# Fitting a helical minibinder to a mixed surface on C11orf68

This site on human C11orf68 (UPF0696 protein C11orf68) interleaves acidic and amide side chains with methionines, alanines and aromatic rings, mostly on helices. A binder has to cover the nonpolar patches without stripping water from polar groups that it cannot pair. Ours is a 97-residue minibinder with four helices.

Target sequence: EDGFTAEHLAAEAMAADMDPWLVFDARTTPATELDAWLAKYPPSQVTRYGDPGSPNSEPVGWIAVYGQGYSPNSGDVQGLQAAWEALQTSGRPITPGTLRQLAITHHVLSGKWLMHLAPGFKLDHAWAGIARAVVEGQLQVAKVSPRAKEGGRQVICVYTDDFTDRLGVLEADSAIRAAGIKCLLTYKPDVYTYLGIYRANRWHLCPTLYESRFQLGGSARGSRVLDRANNVELT

Starting binder: DPEEKEELIEKLIELIRRALERARRLAEEGRVDEAKWLLIKAMIIAYIYAEMTGDPELVREVMREAVEILREIAEKTGDPKAEEALKLAEEALKSVE

This is the structural model for those sequences.
């Protein structure tokens, strides 16, 4: 079971991607409506398949908030996938630098901070804080998984524009901490997702680029961030 | 657990089937960008399958289906996005065949 956890989560995420999303889009919806929307659709109450008694009667794949500055630009993902096929058959070494260069070449630069929380008040409170940060412009885009029938942890994803822009990634971490979030965060560039590269892979690549741990007191940042690829503390 | 692995494999194959069928329907409706995103998703799932099983053949099969879908879109609509996506898919297929 532990050997396939990442693959199960990826399969569930892909299934969710193909179902309808519940979206608060600040580009078309006044910010004053956010609190009512959050109260109507707390992620611990929105069910994956529209269970009786939930606020949704239809399946929901993701609950998302788009900030005022959100511009949908995933880059040249099809070109990325084509180049990846060519690279795999070329015999050239595949390293983290190779993946970084592919992402830069094809402009597939987005990535995300991830957090996993059990259903309940803590999750709903964390999501509300993130959603407000997005609408207020401190963050750009976030999504949270709905409640699964089996229960278990839900995931909040907070996106950034450019995983190669370390300062931008760290600023997003700071904005998440300013929203009162104290749990472990992990950061994954989207290039790994688009190429189906997960924790157990034959190239021994580490798709988790950064980890962030809440740090009380002393630190101006409020967190301790580790670069997992180089095993170096950034803060 | 071999039984859990087999169930996951079956789920991955079913997700690919759903994505390709929906991409084909969207293509018939002229919804090029939406069809392209489903083809990208199908490729992601195929990559997961290949890594989990060590068998790259499903990746090739998905690429062949994607080429067929993209060719139909390009011929029907003349959309330059579809023509560029088709060219990229054909090049990728060549690299694995």

Every structure and binding outcome here comes from computational prediction, with nothing measured.

At the start, binder helix 2 runs through the middle of the site. Helix 1 lies along the target's N-terminal helix, while helices 3 and 4 meet the target helix bearing Q78 and E85. Each step mutates the working design, the best binder so far, and is judged against it.

## 1. M43→R and M63→L

For this variant, the predicted affinity improves. Binder M43 only grazes target Q81 and E85, whereas arginine hydrogen-bonds to the side chain and backbone of Q81 and forms a salt bridge with E85. Leucine at binder position 63 draws back from that glutamate, and the backbone of binder A85 gains a hydrogen bond to target Q78. A polar residue at 43 may suit these neighbours better than methionine, but the mutations arrive together, so neither can claim the gain. Both enter the working design.

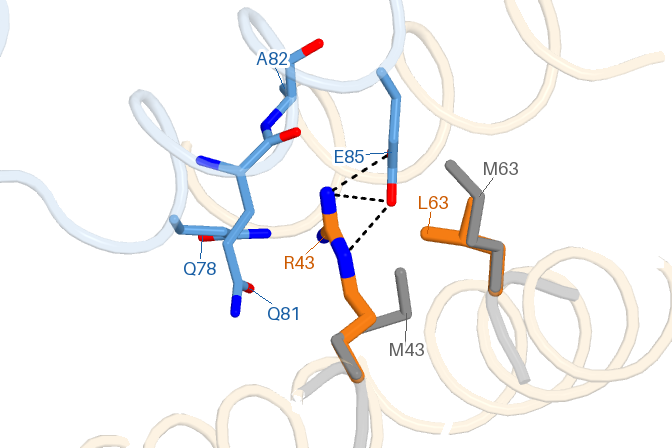
M43→R and M63→L, with old side chains in gray, new ones in orange, and target Q78, Q81, A82 and E85 in blue. These views use one predicted model apiece and draw its polar contacts as dashes; the discussion ignores those that don't recur across predictions.

## 2. L39→M, L63→I and A92→K

Modelling suggests that, with these mutations, the binder loses affinity. Binder position 39 stays off the target, and 63 remains marginal. Binder A92 rests against target A82; lysine keeps that contact and adds a salt bridge to target E85. However, the hydrogen bonds from binder R43 to the target Q81 backbone and from binder A85 to target Q78 disappear. The long side chain may disturb closely fitted helices by more than its charge pairing repays. The working design stands.

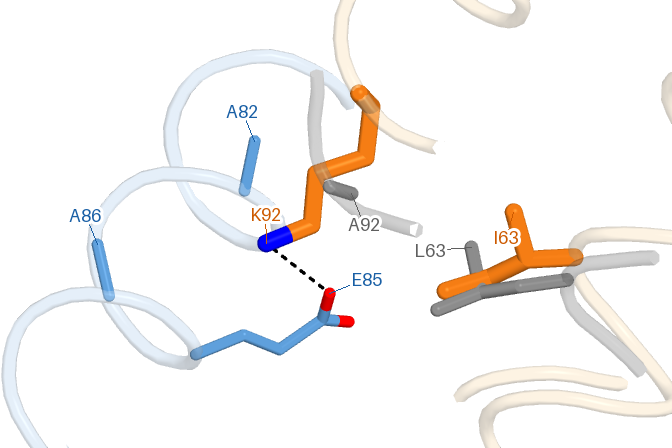
A92→K and L63→I beside target A82, E85 and A86.

## 3. L63→M and A89→I

Introduced into the working design, this pair produces no net change in predicted binding. Binder M63 regains its contact with target E85, while isoleucine at 89 loses alanine's faint touch on target Q78. Small gains and losses nearby may cancel, and neither mutation is kept.

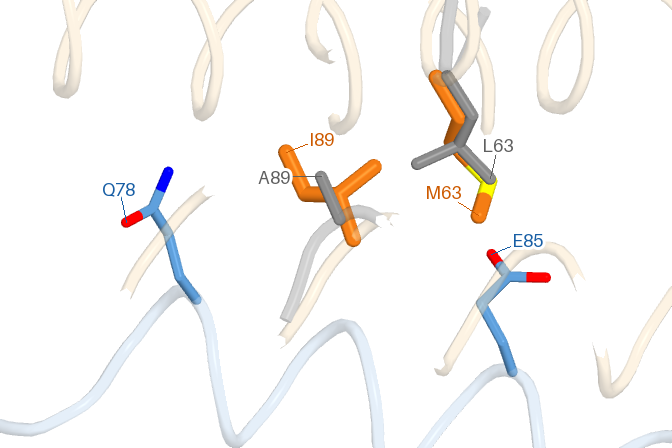
L63→M and A89→I with target Q78 and E85.

## 4. L63→M and A92→L

What this variant does to predicted binding is reduce it sharply. Binder M63 again meets target E85, and leucine at 92 reaches E85 as well as alanine's partner, target A82. Yet binder I40, R43 and Y47 all lose backbone-mediated hydrogen bonds with target Q81. Since L63→M is tolerated in step 3, suspicion falls on the leucine. As with lysine, bulk at 92 plausibly wedges the helices apart. Both mutations are dropped.

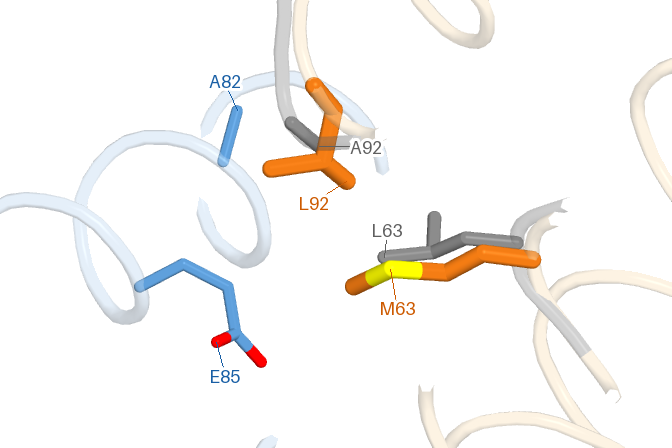
A92→L and L63→M beside target A82 and E85.

## 5. E4→S, R22→M, K41→H and A89→T

For this variant, the computed affinity holds steady. Binder positions 4 and 22 give up hydrogen bonds to the backbones of target E1 and M18, respectively. Histidine at 41 replaces lysine's salt bridge to target D17 with a hydrogen bond and also leans on target M18. Threonine at 89, like alanine, only brushes target Q78. New links from binder D1 to target K149 and from binder E3 to target H8 may compensate for the losses. Nothing is carried forward.

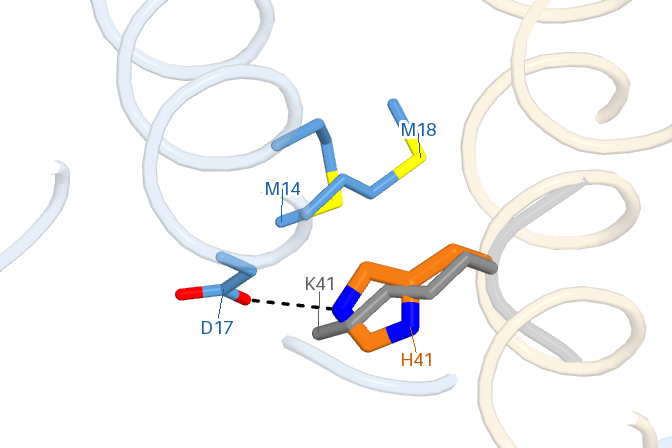
K41→H with target M14, D17 and M18.

## 6. L26→K, R31→D, L63→M, A66→S and L88→K

Modelling suggests that the binder gains a little affinity from this set. Binder L88 lies against target Q78 and G79; lysine stays on Q78 and reaches target D76 for a salt bridge, a reasonable match to an acidic edge. Binder M63 returns to target E85, while positions 26, 31 and 66 make no lasting target contact before or after. The small gain cannot be assigned to any one mutation, and all five join the working design.

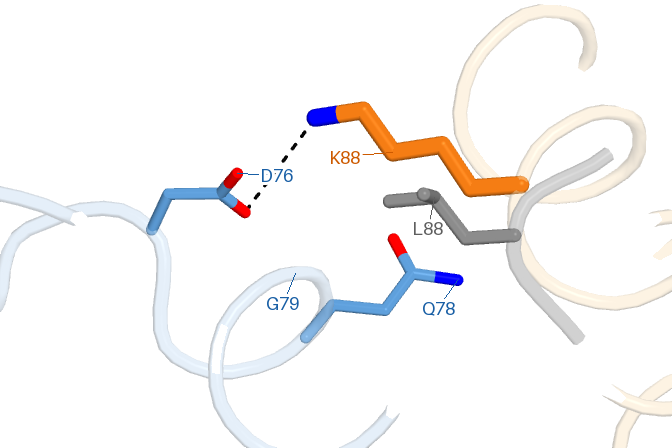
L88→K with target D76, Q78 and G79.

## 7. D31→R and S95→A

Introduced into the working design, these mutations leave predicted binding about where it is. Neither binder position holds the target in either form. Elsewhere, binder R22 gains a salt bridge to target D19, and the backbone of binder I40 loses its hydrogen bond to target Q81. The pair is set aside.

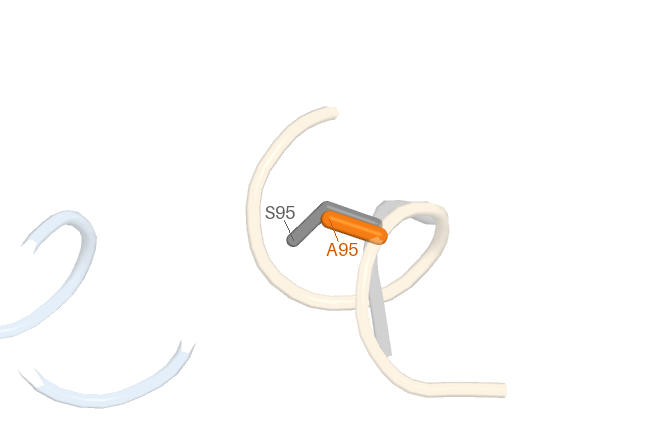
S95→A, with no target residue near enough to draw.

## 8. S95→A

What S95→A alone does to modelled binding is essentially nothing. Neither serine nor alanine engages the target consistently, so the hydroxyl appears dispensable here. Comparison with step 7 suggests that the charge at binder position 31 matters little too. Serine stays.

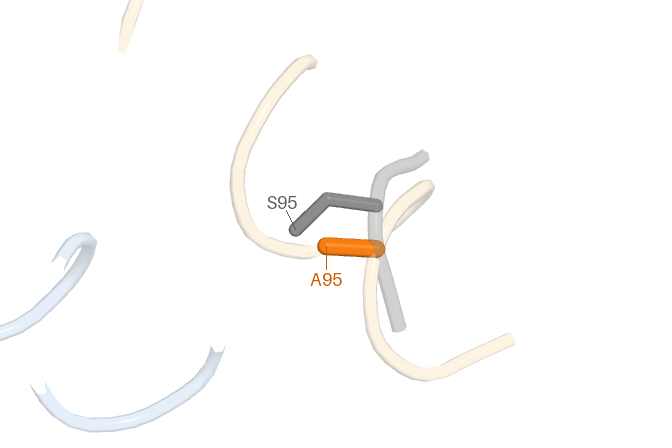
The binder's S95→A mutation, with no target residue within drawing range.

## 9. A50→E and S95→A

For this variant, the predicted affinity is about the same. Binder A50 has no stable partner on the target, whereas glutamate forms a salt bridge with target R202. Alanine at 95 now skims target A86 and T89. The added ion pair brings no evident benefit, perhaps because it only repays the cost of taking both charges partly out of water. Neither mutation is adopted.

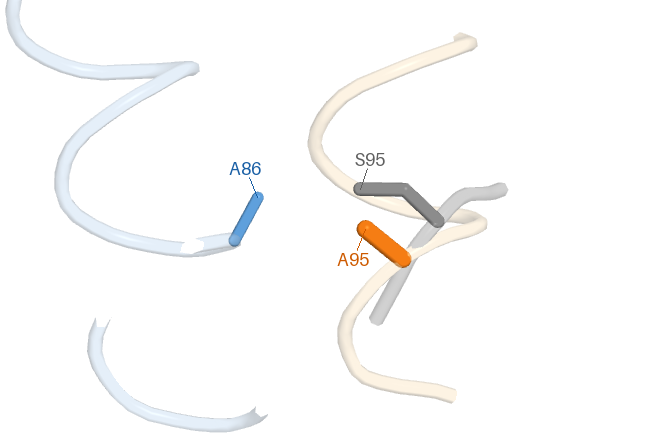
S95→A beside target A86.

## 10. R43→T and E51→W

Modelling suggests that, upon these mutations, the binder loses affinity. Threonine at 43 keeps arginine's contact with target Q81. Binder E51 holds target R202 through a salt bridge and a hydrogen bond to its backbone. Tryptophan gives those up, spreading over target E7, A200, N201 and R202 and hydrogen-bonding to E7. Broader coverage may be a poor exchange for a carboxylate beside arginine, although the threonine could also contribute. The working design is unchanged.

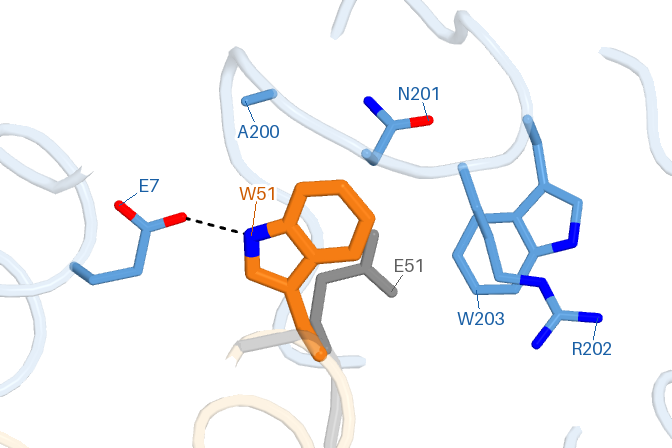
E51→W among target E7, A200, N201, R202 and W203.

## 11. D31→R and K88→I

Placed in the working design, this pair produces no net change in computed binding. Binder position 31 remains away from the target. Isoleucine at 88 forfeits the salt bridge to target D76 but still rests on target Q78, which suggests that the charge pair is optional. Neither mutation is retained.

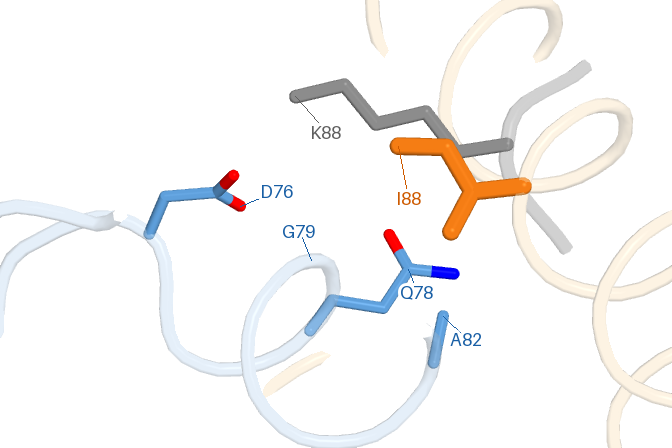
K88→I with target D76, Q78, G79 and A82.

## 12. M63→I and K88→I

What this variant does to predicted binding is improve it slightly. Isoleucine at 63 lies against target E85, as methionine does, and isoleucine at 88 again keeps target Q78 while releasing D76. Binder S95 also settles against target E85. Comparison with step 11 hints at a contribution from M63→I, perhaps only in this combination, but the contacts offer little explanation. Both mutations enter the working design.

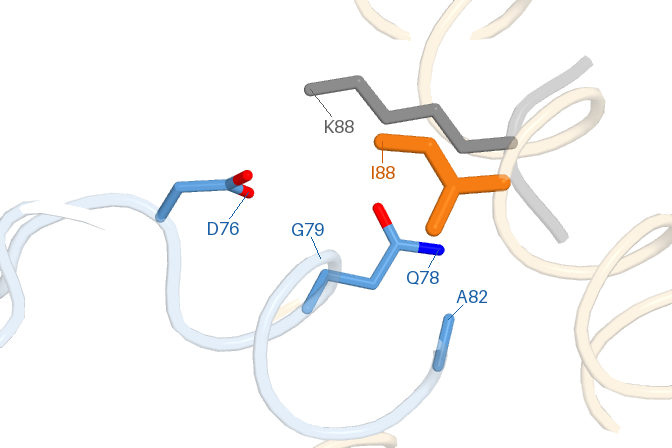
K88→I near target D76, Q78, G79 and A82.

## 13. K41→R

For the K41→R variant, the expected affinity holds steady. Arginine preserves lysine's salt bridge to target D17, while binder W37 shifts from target S74 and Y194 toward D17. Either cation seems to satisfy this aspartate, and lysine stays.

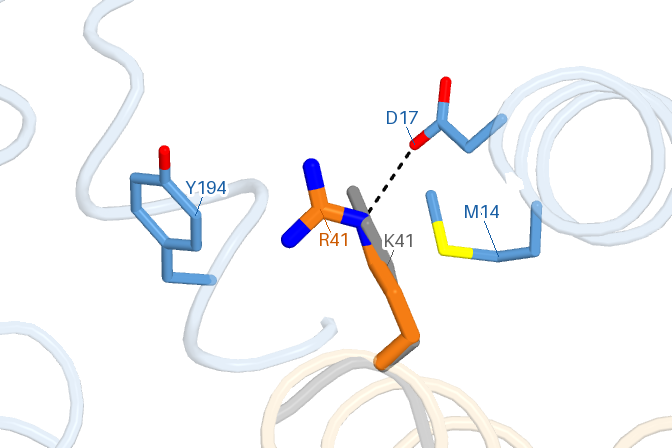
K41→R with target M14, D17 and Y194.

## 14. R43→S

Modelling suggests that, upon R43→S, the binder retains its affinity. Serine loses the salt bridge to target E85 and scarcely reaches target Q81, and binder Y47 loses its hydrogen bond to the Q81 backbone. Arginine's reach and charge thus appear unnecessary in this background. That cautions against crediting step 1 to the salt bridge, and makes E51→W the likelier cause of the loss in step 10. The working design keeps arginine.

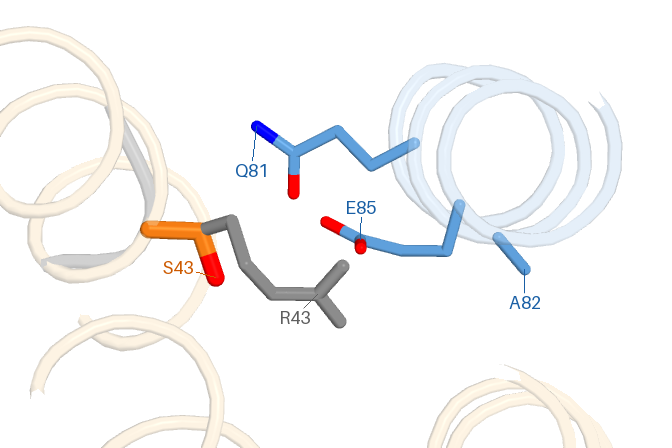
R43→S with target Q81, A82 and E85.

## The resulting design and what the target favors

The best design overall comes from step 12 and carries L26→K, R31→D, M43→R, M63→I, A66→S and L88→I relative to the start. It is predicted to bind far better than the starting binder, and its interface is modelled with confidence.

Final binder: DPEEKEELIEKLIELIRRALERARRKAEEGDVDEAKWLLIKARIIAYIYAEMTGDPELVREVIRESVEILREIAEKTGDPKAEEALKIAEEALKSVE

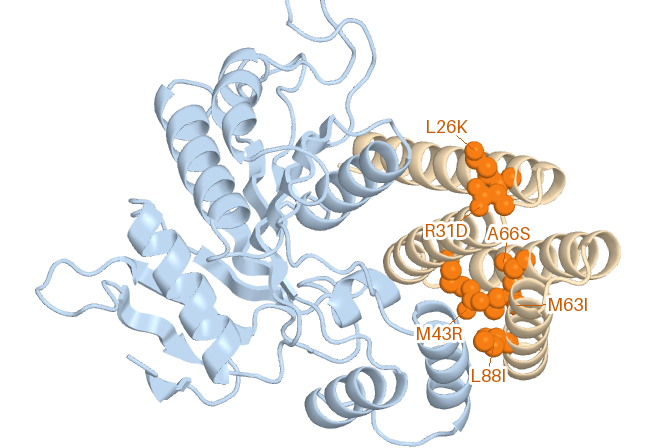
The whole final complex, with the target in pale blue, the binder in pale orange and side chains that differ from the start as orange spheres.

The predictions favor a nonpolar and aromatic face on binder helix 2. Binder W37, I40, I44, I45 and I48 cover target V77, Y194, M14 and Y198, while binder Y47 lies against target W84 and L195 and hydrogen-bonds to Q81 and E85. Binder L8 and L15 add contact with the target's N-terminal helix. None of these positions is mutated, so their importance is inferred from the structures alone.

Around that core, the models favor a cation or hydrogen-bond donor at binder position 41 facing target D17, a polar residue at 43 near target Q81, and probably a carboxylate at 51 facing target R202. Isoleucines at 63 and 88 serve well together against target E85 and Q78, though both positions accept alternatives. Binder position 92 appears to need a side chain as small as alanine opposite target A82.

The predictions argue against bulk at 92 and, less directly, tryptophan at 51. They also give little reason to add salt bridges for their own sake, especially where doing so disturbs the close fit along the target helix that carries Q81.